# Nanobody variants against papillomavirus protein E6

Target, protein E6: MEDRFPRSLDDYCKVFQIDIFTLRLPCIFCGFFAGFEDLASFYIKRLSVIWRFNRPYVCCIKCVRHSAIVEREKYCQCSVKCSLLDAVVGKELKDIVIRCILCYGLLDYAEKIDACVSDRLVYLVRGHWRTECRNCVEK

Starting nanobody (VHH), numbered sequentially: QLQLVESGGGLVQAGGSLRLSCTASGSTKKMGWFRQGPGKEREFVAVINVENGNTYYVDSVKGRFTISRDNAKNTLYLQMNSLKSEDTAVYYCAARHLYSETDNIYWGKGTRVTVSS

The predicted pose of the binder on its target:
Amino acid sequence: MEDRFPRSLDDYCKVFQIDIFTLRLPCIFCGFFAGFEDLASFYIKRLSVIWRFNRPYVCCIKCVRHSAIVEREKYCQCSVKCSLLDAVVGKELKDIVIRCILCYGLLDYAEKIDACVSDRLVYLVRGHWRTECRNCVEK
Amino acid sequence: QLQLVESGGGLVQAGGSLRLSCTASGSTKKMGWFRQGPGKEREFVAVINVENGNTYYVDSVKGRFTISRDNAKNTLYLQMNSLKSEDTAVYYCAARHLYSETDNIYWGKGTRVTVSS
């Protein structure tokens, strides 16, 4: 059974029988077609295709980072030290979904452990927990 | 939707005490207090698990603040003792809905606490 509005790039390419190397999808934010590097980043981060009026959109790397900054400023509800996050959420750390506050990538368990060992702040942004991933941690 | 109404804020001398209250209009799973000081982000203070009564506090208030709940009145309390000037903030009641599938927190409007030296 075929979904007419696939949410992943894999499903999009399969449903519409499109080669990923020739895929042309516009960014929801800037309107320009996403380049291959943008599509690869979108895919790796497991971001979802956005459908507006039956039109599919993705997000380019620059707009994702810009959006993350704006979203943090406008929609941050609170901050919690990572060491207290499980008590506040009521779940074990491994079960708490956290995305990177800068690049939106999903944090793996090792990254969550590192954030808690370093006792970094974890921010609640639009109902979702955010902190820095290993690739975006300032050096 | 879940409504939270705080009360009990005010001006108090350092070393004094104040009791904050928060009444919830619906069923909650966890309730807690956060605070936002001047020029700072809203930060965690204390939480209580409604079902089992377990409590957790940020280190800076341990031994001075006590969170408690009256289940019959659906009311959350924060007893604040030995108040310091750094406790000056807007205090927000926070709750998670009993059947919430998300990590969304419902917020009250806040009640101001000013600790004078």
């Amino acid at each position: 059974m075929e979904d007419r509005f696939p949410r992943s790039l894999d499903d999009y390419c399969k449903v519409f029988q499109i080669d990923i190397f020739t895929l042309r999808l516009p960014c929801i934010f800037c309107g320009f077609f996403a380049g291959f590097e943008d599509l690869a980043s979108f895919y790796i981060k497991r971001l979802s295709v956005i459908w507006r009026f039956n039109r599919p959109y993705v997000c380019c790397i620059k707009c994702v980072r810009h959006s993350a900054i704006v979203e943090r400023e406008k929609y941050c509800q609170c901050s919690v030290k990572c060491s207290l996050l499980d008590a506040v959420v009521g779940k074990e750390l491994k079960d708490i979904v956290i995305r990177c506050i800068l690049c939106y990538g999903l944090l793996d368990y090792a990254e969550k452990i590192d954030a808690c060992v370093s006792d970094r702040l974890v921010y609640l942004v639009r109902g979702h927990w955010r902190t820095e991933c290993r690739n975006c941690v300032e050096k | 939707q879940l409504q939270l109404v705080e009360s009990g804020g005010g001006l108090v001398q350092a070393g004094g005490s104040l009791r904050l209250s928060c009444t919830a209009s619906g069923s909650t799973k966890k309730m807690g207090w956060f605070r936002q000081g001047p020029g700072k982000e809203r930060e965690f203070v204390a939480v209580i698990n409604v079902e089992n009564g377990n409590t957790y506090y940020v280190d800076s208030v341990k031994g001075r603040f006590t969170i408690s709940r009256d289940n019959a009145k659906n009311t959350l309390y924060l007893q604040m003792n030995s108040l310091k000037s750094e406790d000056t903030a807007v205090y927000y009641c926070a709750a998670r809905h009993l059947y919430s599938e998300t990590d969304n927190i419902y917020w009250g409007k806040g009640t101001r606490v000013t600790v004078s030296s």

All structures and binding effects here are computed, not measured.

## Around target Val88 and Lys91

Design 1. Binder Arg96 hydrogen-bonds to the backbone of target Val89, and binder Ile105 rests against target Leu124. What does Arg96His + Ile105Leu do?

Result: The pair is predicted to boost binding. His96 bonds to the backbone of target Val88 and Leu105 still meets target Leu124, while binder Arg42 loses its backbone bond to target Gln77. Neither mutation can be credited alone. This becomes the working design, the basis for each variant until one improves on it.

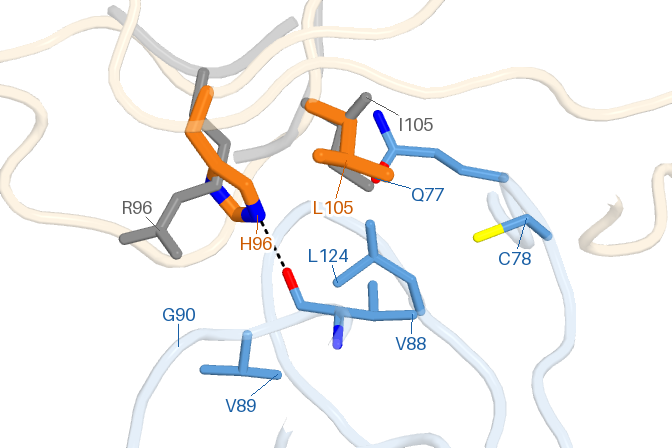
Arg96His + Ile105Leu near target Val88, Val89 and Leu124, with old side chains gray, new ones orange and target residues blue. Each close-up shows one of several predicted models, with close polar atoms joined by dashes; the text goes by what most predictions agree on, which may be fewer bonds.

Design 2. Binder Lys30 touches target Gly90, while binder Asp103 forms a salt bridge with target Lys91 and hydrogen-bonds to target Trp129. How does Lys30Ser + Asp103Val fare?

Result: Predicted binding is greatly reduced, and no reliable complex emerges. Losing the salt bridge is a plausible cause, though Ser30 may contribute.

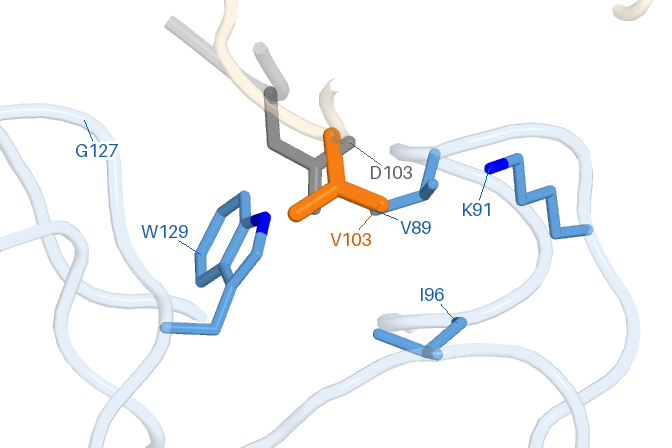
Asp103Val beside target Lys91 and Trp129.

Design 3. Next to the salt-bridging Asp103, binder Asn104 hydrogen-bonds to target Gln77 and touches target Gly127. What follows from Asp103Glu + Asn104Arg?

Result: The nanobody is predicted to bind far more weakly, and its placement is uncertain. Keeping the negative charge is not enough here, perhaps because one or both longer side chains fit poorly.

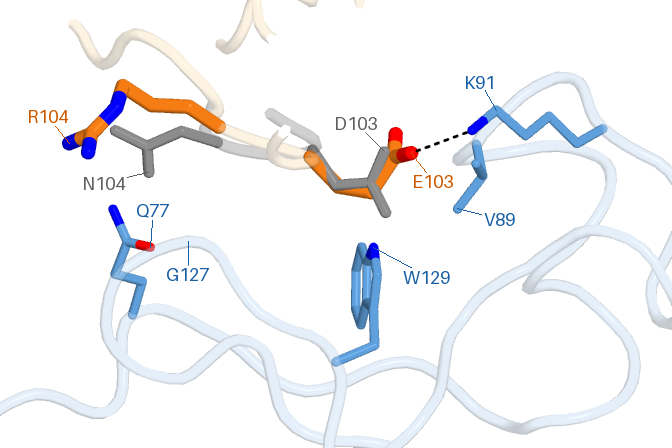
Asp103Glu + Asn104Arg near target Gln77, Lys91 and Gly127.

Design 4. Binder His96 hydrogen-bonds to the backbone of target Val88. What happens with the nonpolar His96Leu?

Result: Predicted binding is essentially unchanged, so His96 stays. Leu96 only grazes target Val88 and Val89, while binder Arg42 regains its bond to target Gln77. The histidine's bond may be worth little, or the changes may offset each other.

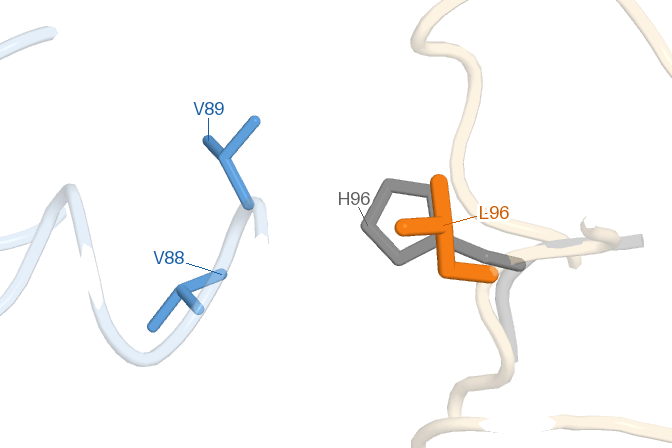
His96Leu beside target Val88 and Val89.

Design 5. Binder Val47 lightly brushes target Ala87, and binder His96 bonds to target Val88. What is the effect of Val47Pro + His96Tyr?

Result: These mutations are predicted to diminish binding sharply, leaving no dependable model of the complex. Proline may distort the nanobody's framework strand, or tyrosine may crowd the interface.

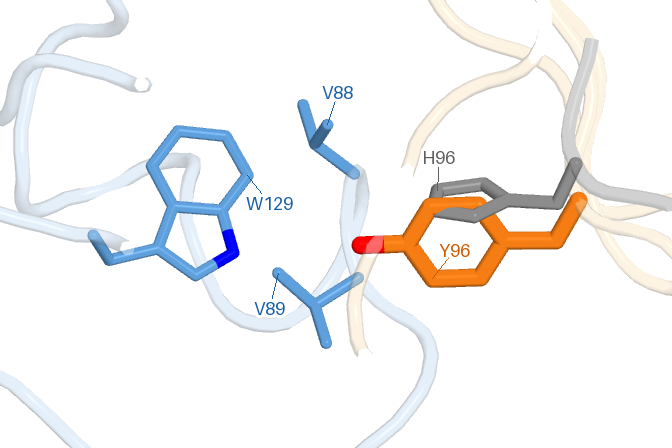
His96Tyr near target Val88, Val89 and Trp129.

## The target stretch from Leu84 to Gly90

Design 6. Binder Lys30 lies against target Gly90. How does Lys30Trp compare?

Result: Predicted binding is reduced, even though Trp30 contacts target Val88 and hydrogen-bonds to its backbone. The contacts do not explain the loss, although the large ring may be awkward to accommodate.

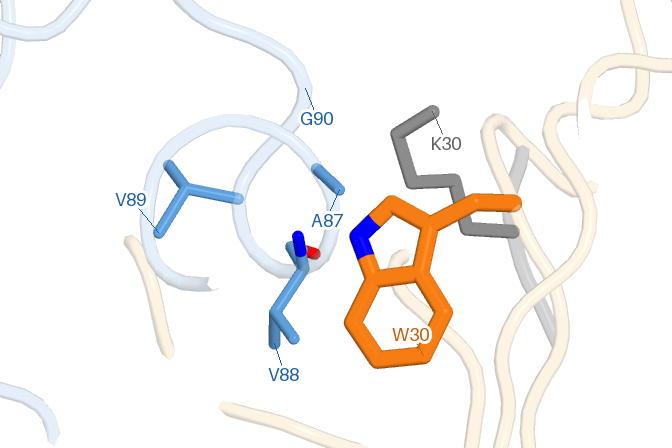
Lys30Trp beside target Val88 and Gly90.

Design 7. Binder Tyr56 touches target Ala87, and binder Asn104 spans target Gln77 and Gly127. What does Tyr56Gln + Asn104His do?

Result: This variant is predicted to bind more weakly. Gln56 reaches target Leu84 and Ala87, while His104 keeps a bond to target Gln77 but leaves target Gly127. That lost contact may matter, but the mutations are not separated.

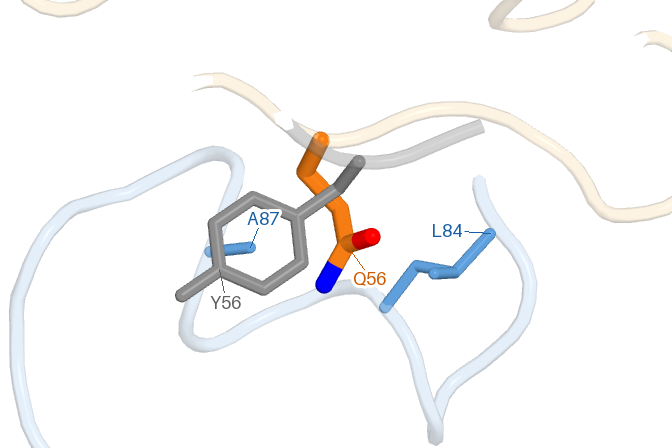
Tyr56Gln near target Leu84 and Ala87.

Design 8. The working design still has Lys30 against target Gly90. What happens with Lys30Val?

Result: Predicted binding is improved, and Val30 joins the working design. It sits against target Val88, suggesting that a compact hydrophobic side chain suits this nonpolar spot. Binder Lys29 now meets target Gly90, and binder His96 and Asp103 meet target Val89, although binder Phe44 loses target Val80.

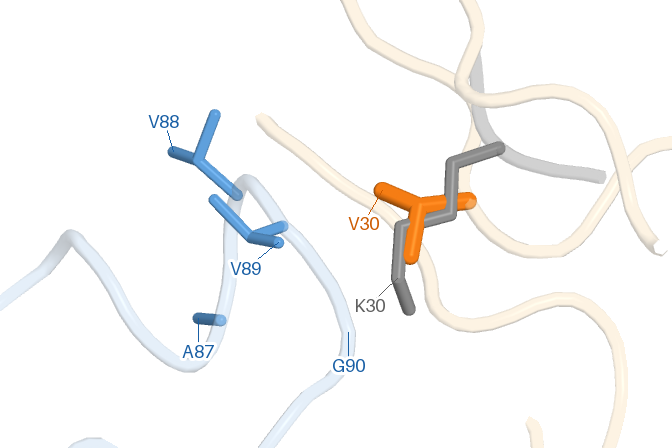
Lys30Val beside target Val88, Val89 and Gly90.

Design 9. Binder Tyr56 rests on the helical target residue Ala87. Does Tyr56His make a difference?

Result: Predicted binding stays about level, and Tyr56 is retained. His56 touches target Leu84 and Ala87, so a smaller ring seems to cover this surface adequately.

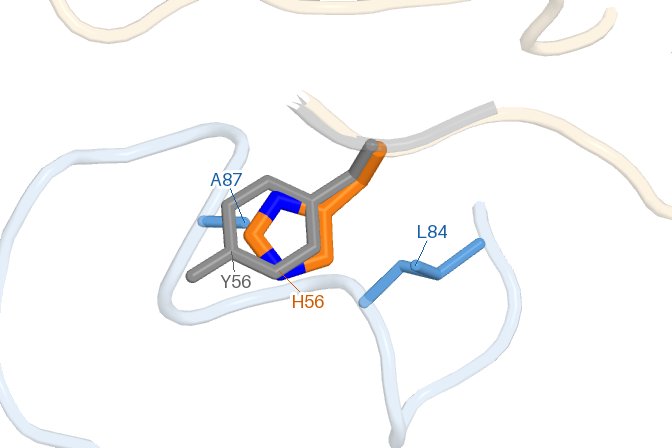
Tyr56His near target Leu84 and Ala87.

Design 10. Binder His96 now lies against target Val89, while binder His97 has no lasting target contact. What comes of His96Arg + His97Pro?

Result: The nanobody is predicted to bind more tightly, and both mutations carry forward. Arg96, the starting residue, touches target Val89 and hydrogen-bonds to its backbone. Pro97 makes no consistent contact but could stiffen the loop. Either may account for the gain.

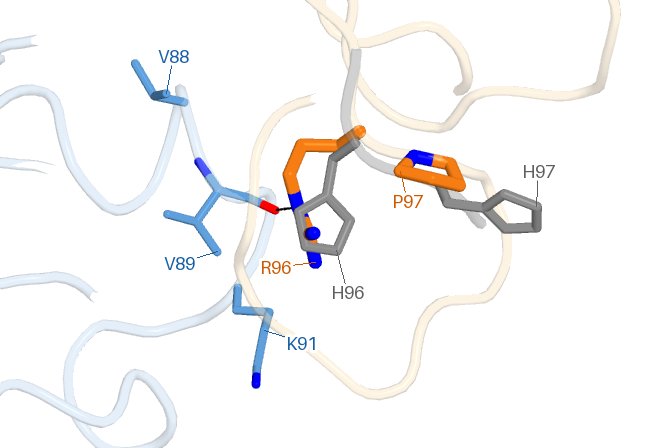
His96Arg + His97Pro near target Val88, Val89 and Lys91.

Design 11. Binder Val30 contacts target Val88, and binder Asn104 engages target Gln77 and Gly127. How does Val30Ser + Asn104Ile fare?

Result: Predicted binding is much reduced. Ser30 bonds to the backbone of target Val88, and Ile104 keeps only target Gly127. Binder Trp107 loses target Gln77, and binder Arg96 approaches the likewise positive target Lys91. Lost nonpolar packing, the missing asparagine bond and charge repulsion could all contribute.

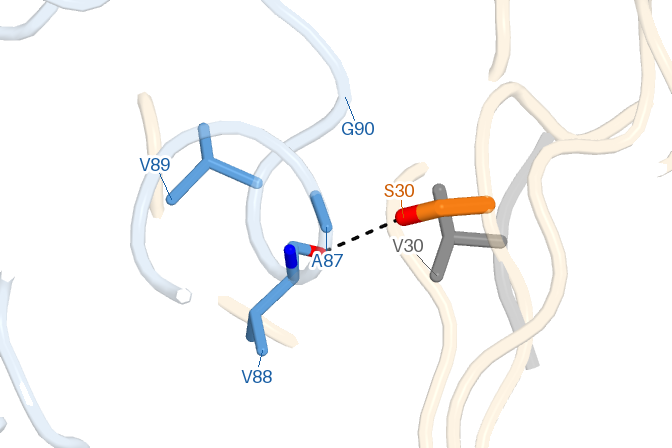
Val30Ser beside target Ala87 and Val88.

Design 12. Binder Lys29 leans on target Gly90. What does Lys29Leu change?

Result: There is little change in predicted binding, so Lys29 remains. Leucine makes the same contact, which suggests that it does not depend on charge.

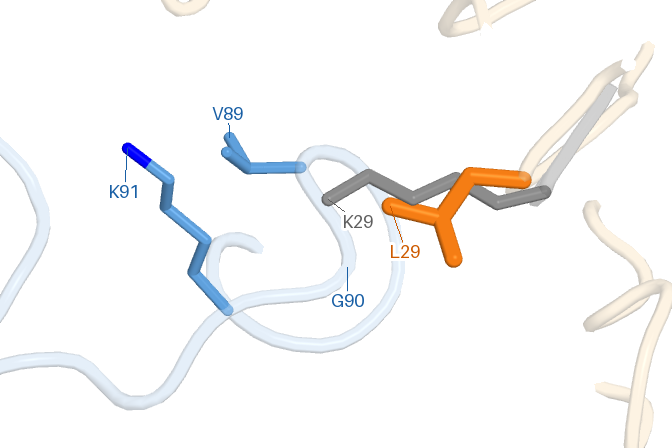
Lys29Leu near target Gly90 and Lys91.

## Target Gln77, Leu124 and the neighboring helix

Design 13. Binder Asn104 bonds to target Gln77, and binder Leu105 nestles among target Val88, Leu124 and Trp129. What is the effect of Asn104Ser + Leu105Ala?

Result: Shortening both side chains is predicted to diminish binding. Ser104 touches target Gly127 but lacks the hydrogen bond, and Ala105 scarcely reaches target Leu124. Binder Val30 also loses target Val88. The smaller residues probably leave this patch underfilled.

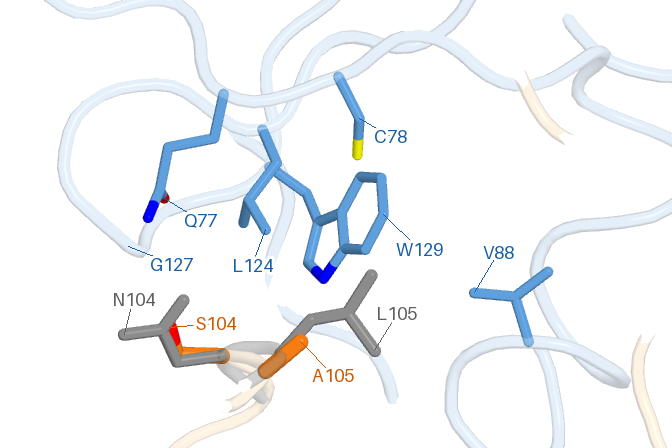
Asn104Ser + Leu105Ala near target Gln77, Leu124 and Trp129.

Design 14. Binder Val47 sits against target Ala87. What happens with Val47Ile?

Result: Predicted binding is about the same, and Val47 is kept. Ile47 adds contact with target Val88, but binder Phe44 loses that residue and binder Arg42 loses its backbone bond to target Ser79. Gains and losses may cancel.

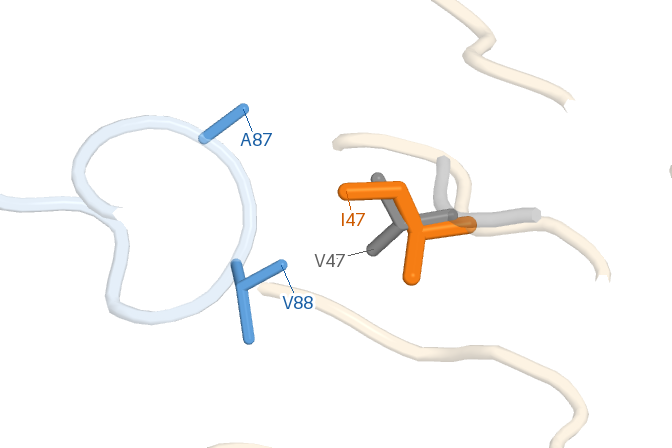
Val47Ile beside target Ala87 and Val88.

Design 15. Binder Val30 touches target Val88, and binder Arg96 bonds to the backbone of target Val89. How does Val30Trp + Arg96Leu compare?

Result: It is predicted to bind far more weakly, with no trustworthy binding orientation. Designs 4 and 6 point toward the bulky tryptophan, but removing arginine may also be costly.

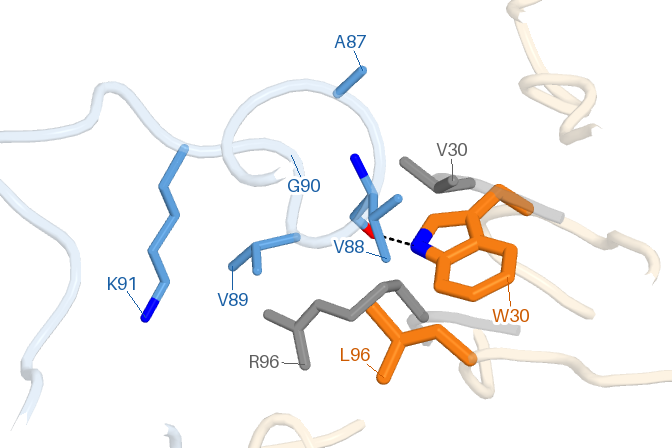
Val30Trp + Arg96Leu near target Val88, Val89 and Gly90.

Design 16. Binder Val47 and Tyr56 both touch target Ala87, and the tyrosine now also meets target Leu84. What does Val47Ser + Tyr56Leu do?

Result: Predicted binding is roughly unchanged, and neither mutation is adopted. Ser47 has no persistent target contact, and Leu56 retains only target Ala87. This part of the interface appears tolerant.

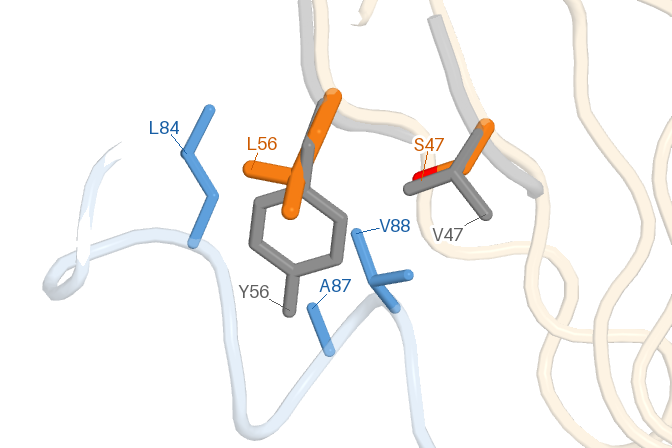
Val47Ser + Tyr56Leu near target Leu84 and Ala87.

Design 17. Binder Asn104 bonds to target Gln77, while binder Leu105 contacts target Val88, Leu124 and Trp129. What follows from Asn104Thr + Leu105Arg?

Result: The pair is predicted to diminish binding severely. Thr104 loses the bond and only skims target Gly127. Arg105 touches target Val88 and bonds to its backbone, but leaves target Leu124 and Trp129. A charge probably suits this hydrophobic patch poorly, though Thr104 may share responsibility. Hydrogen bonds gained elsewhere do not compensate.

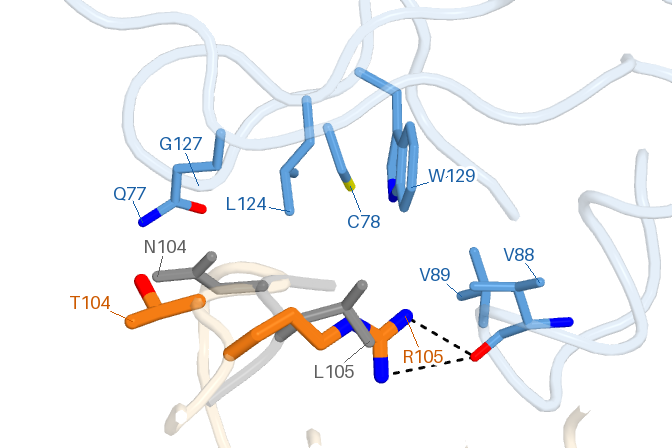
Asn104Thr + Leu105Arg near target Gln77, Val88, Leu124 and Trp129.

## Binder positions bordering the interface

Design 18. Binder Met31 and Thr55 make no sustained contact with the target. Does Met31Trp + Thr55Ala matter?

Result: Predicted binding is essentially unchanged, and the working design stands. Binder Arg96 moves against target Lys91 and binder Tyr56 loses target Leu84, but neither new residue engages the target, which probably explains the tolerance.

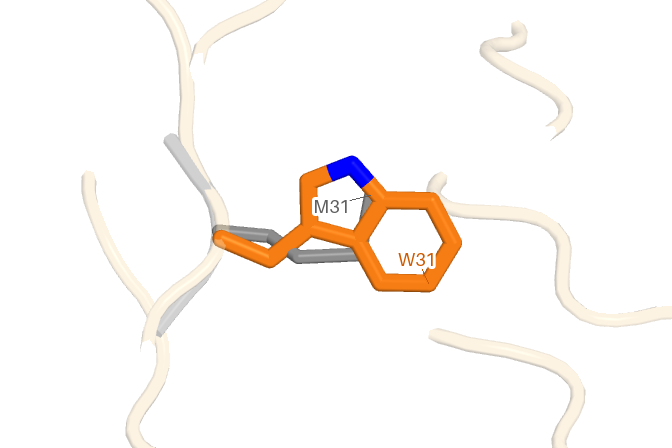
Met31Trp, with no target residue close enough to draw.

## The whole interface

The best design carries Lys30Val + His97Pro + Ile105Leu relative to the start and is predicted to bind far more tightly.

Final sequence: QLQLVESGGGLVQAGGSLRLSCTASGSTKVMGWFRQGPGKEREFVAVINVENGNTYYVDSVKGRFTISRDNAKNTLYLQMNSLKSEDTAVYYCAARPLYSETDNLYWGKGTRVTVSS

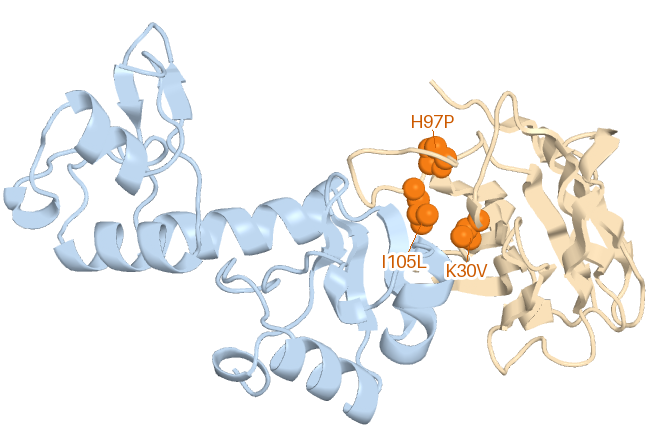
The final complex, with the target pale blue, the binder pale orange and side chains that differ from the start as orange spheres.

The predictions favor nonpolar side chains of the right size: a compact valine at binder position 30 against target Val88, and leucine at 105 among target Val88, Leu124 and Trp129. Around these, they favor binder Asp103 paired with target Lys91, binder Asn104 reaching target Gln77 and Gly127, and binder Arg96, accompanied by Pro97, bonding to the backbone of target Val89. Only the benefit of Val30 is isolated; the other preferences rest on paired mutations.

Binder Phe34, Arg42 and Trp107 line the target strand from Gln77 to Val80, binder Phe44 covers target Leu84 and Val88, and binder Glu41 forms a salt bridge with target Arg72. Their importance is untested. Binder positions 29, 31, 47, 55 and 56 accept some substitutions without predicted gain.

The predictions argue against tryptophan at binder position 30 and, less directly, against serine there, proline at 47, replacing Asp103 or Asn104, and a tiny or positively charged residue at 105. They tend to favor snug nonpolar contact around target Val88 over an extra hydrogen bond to its backbone.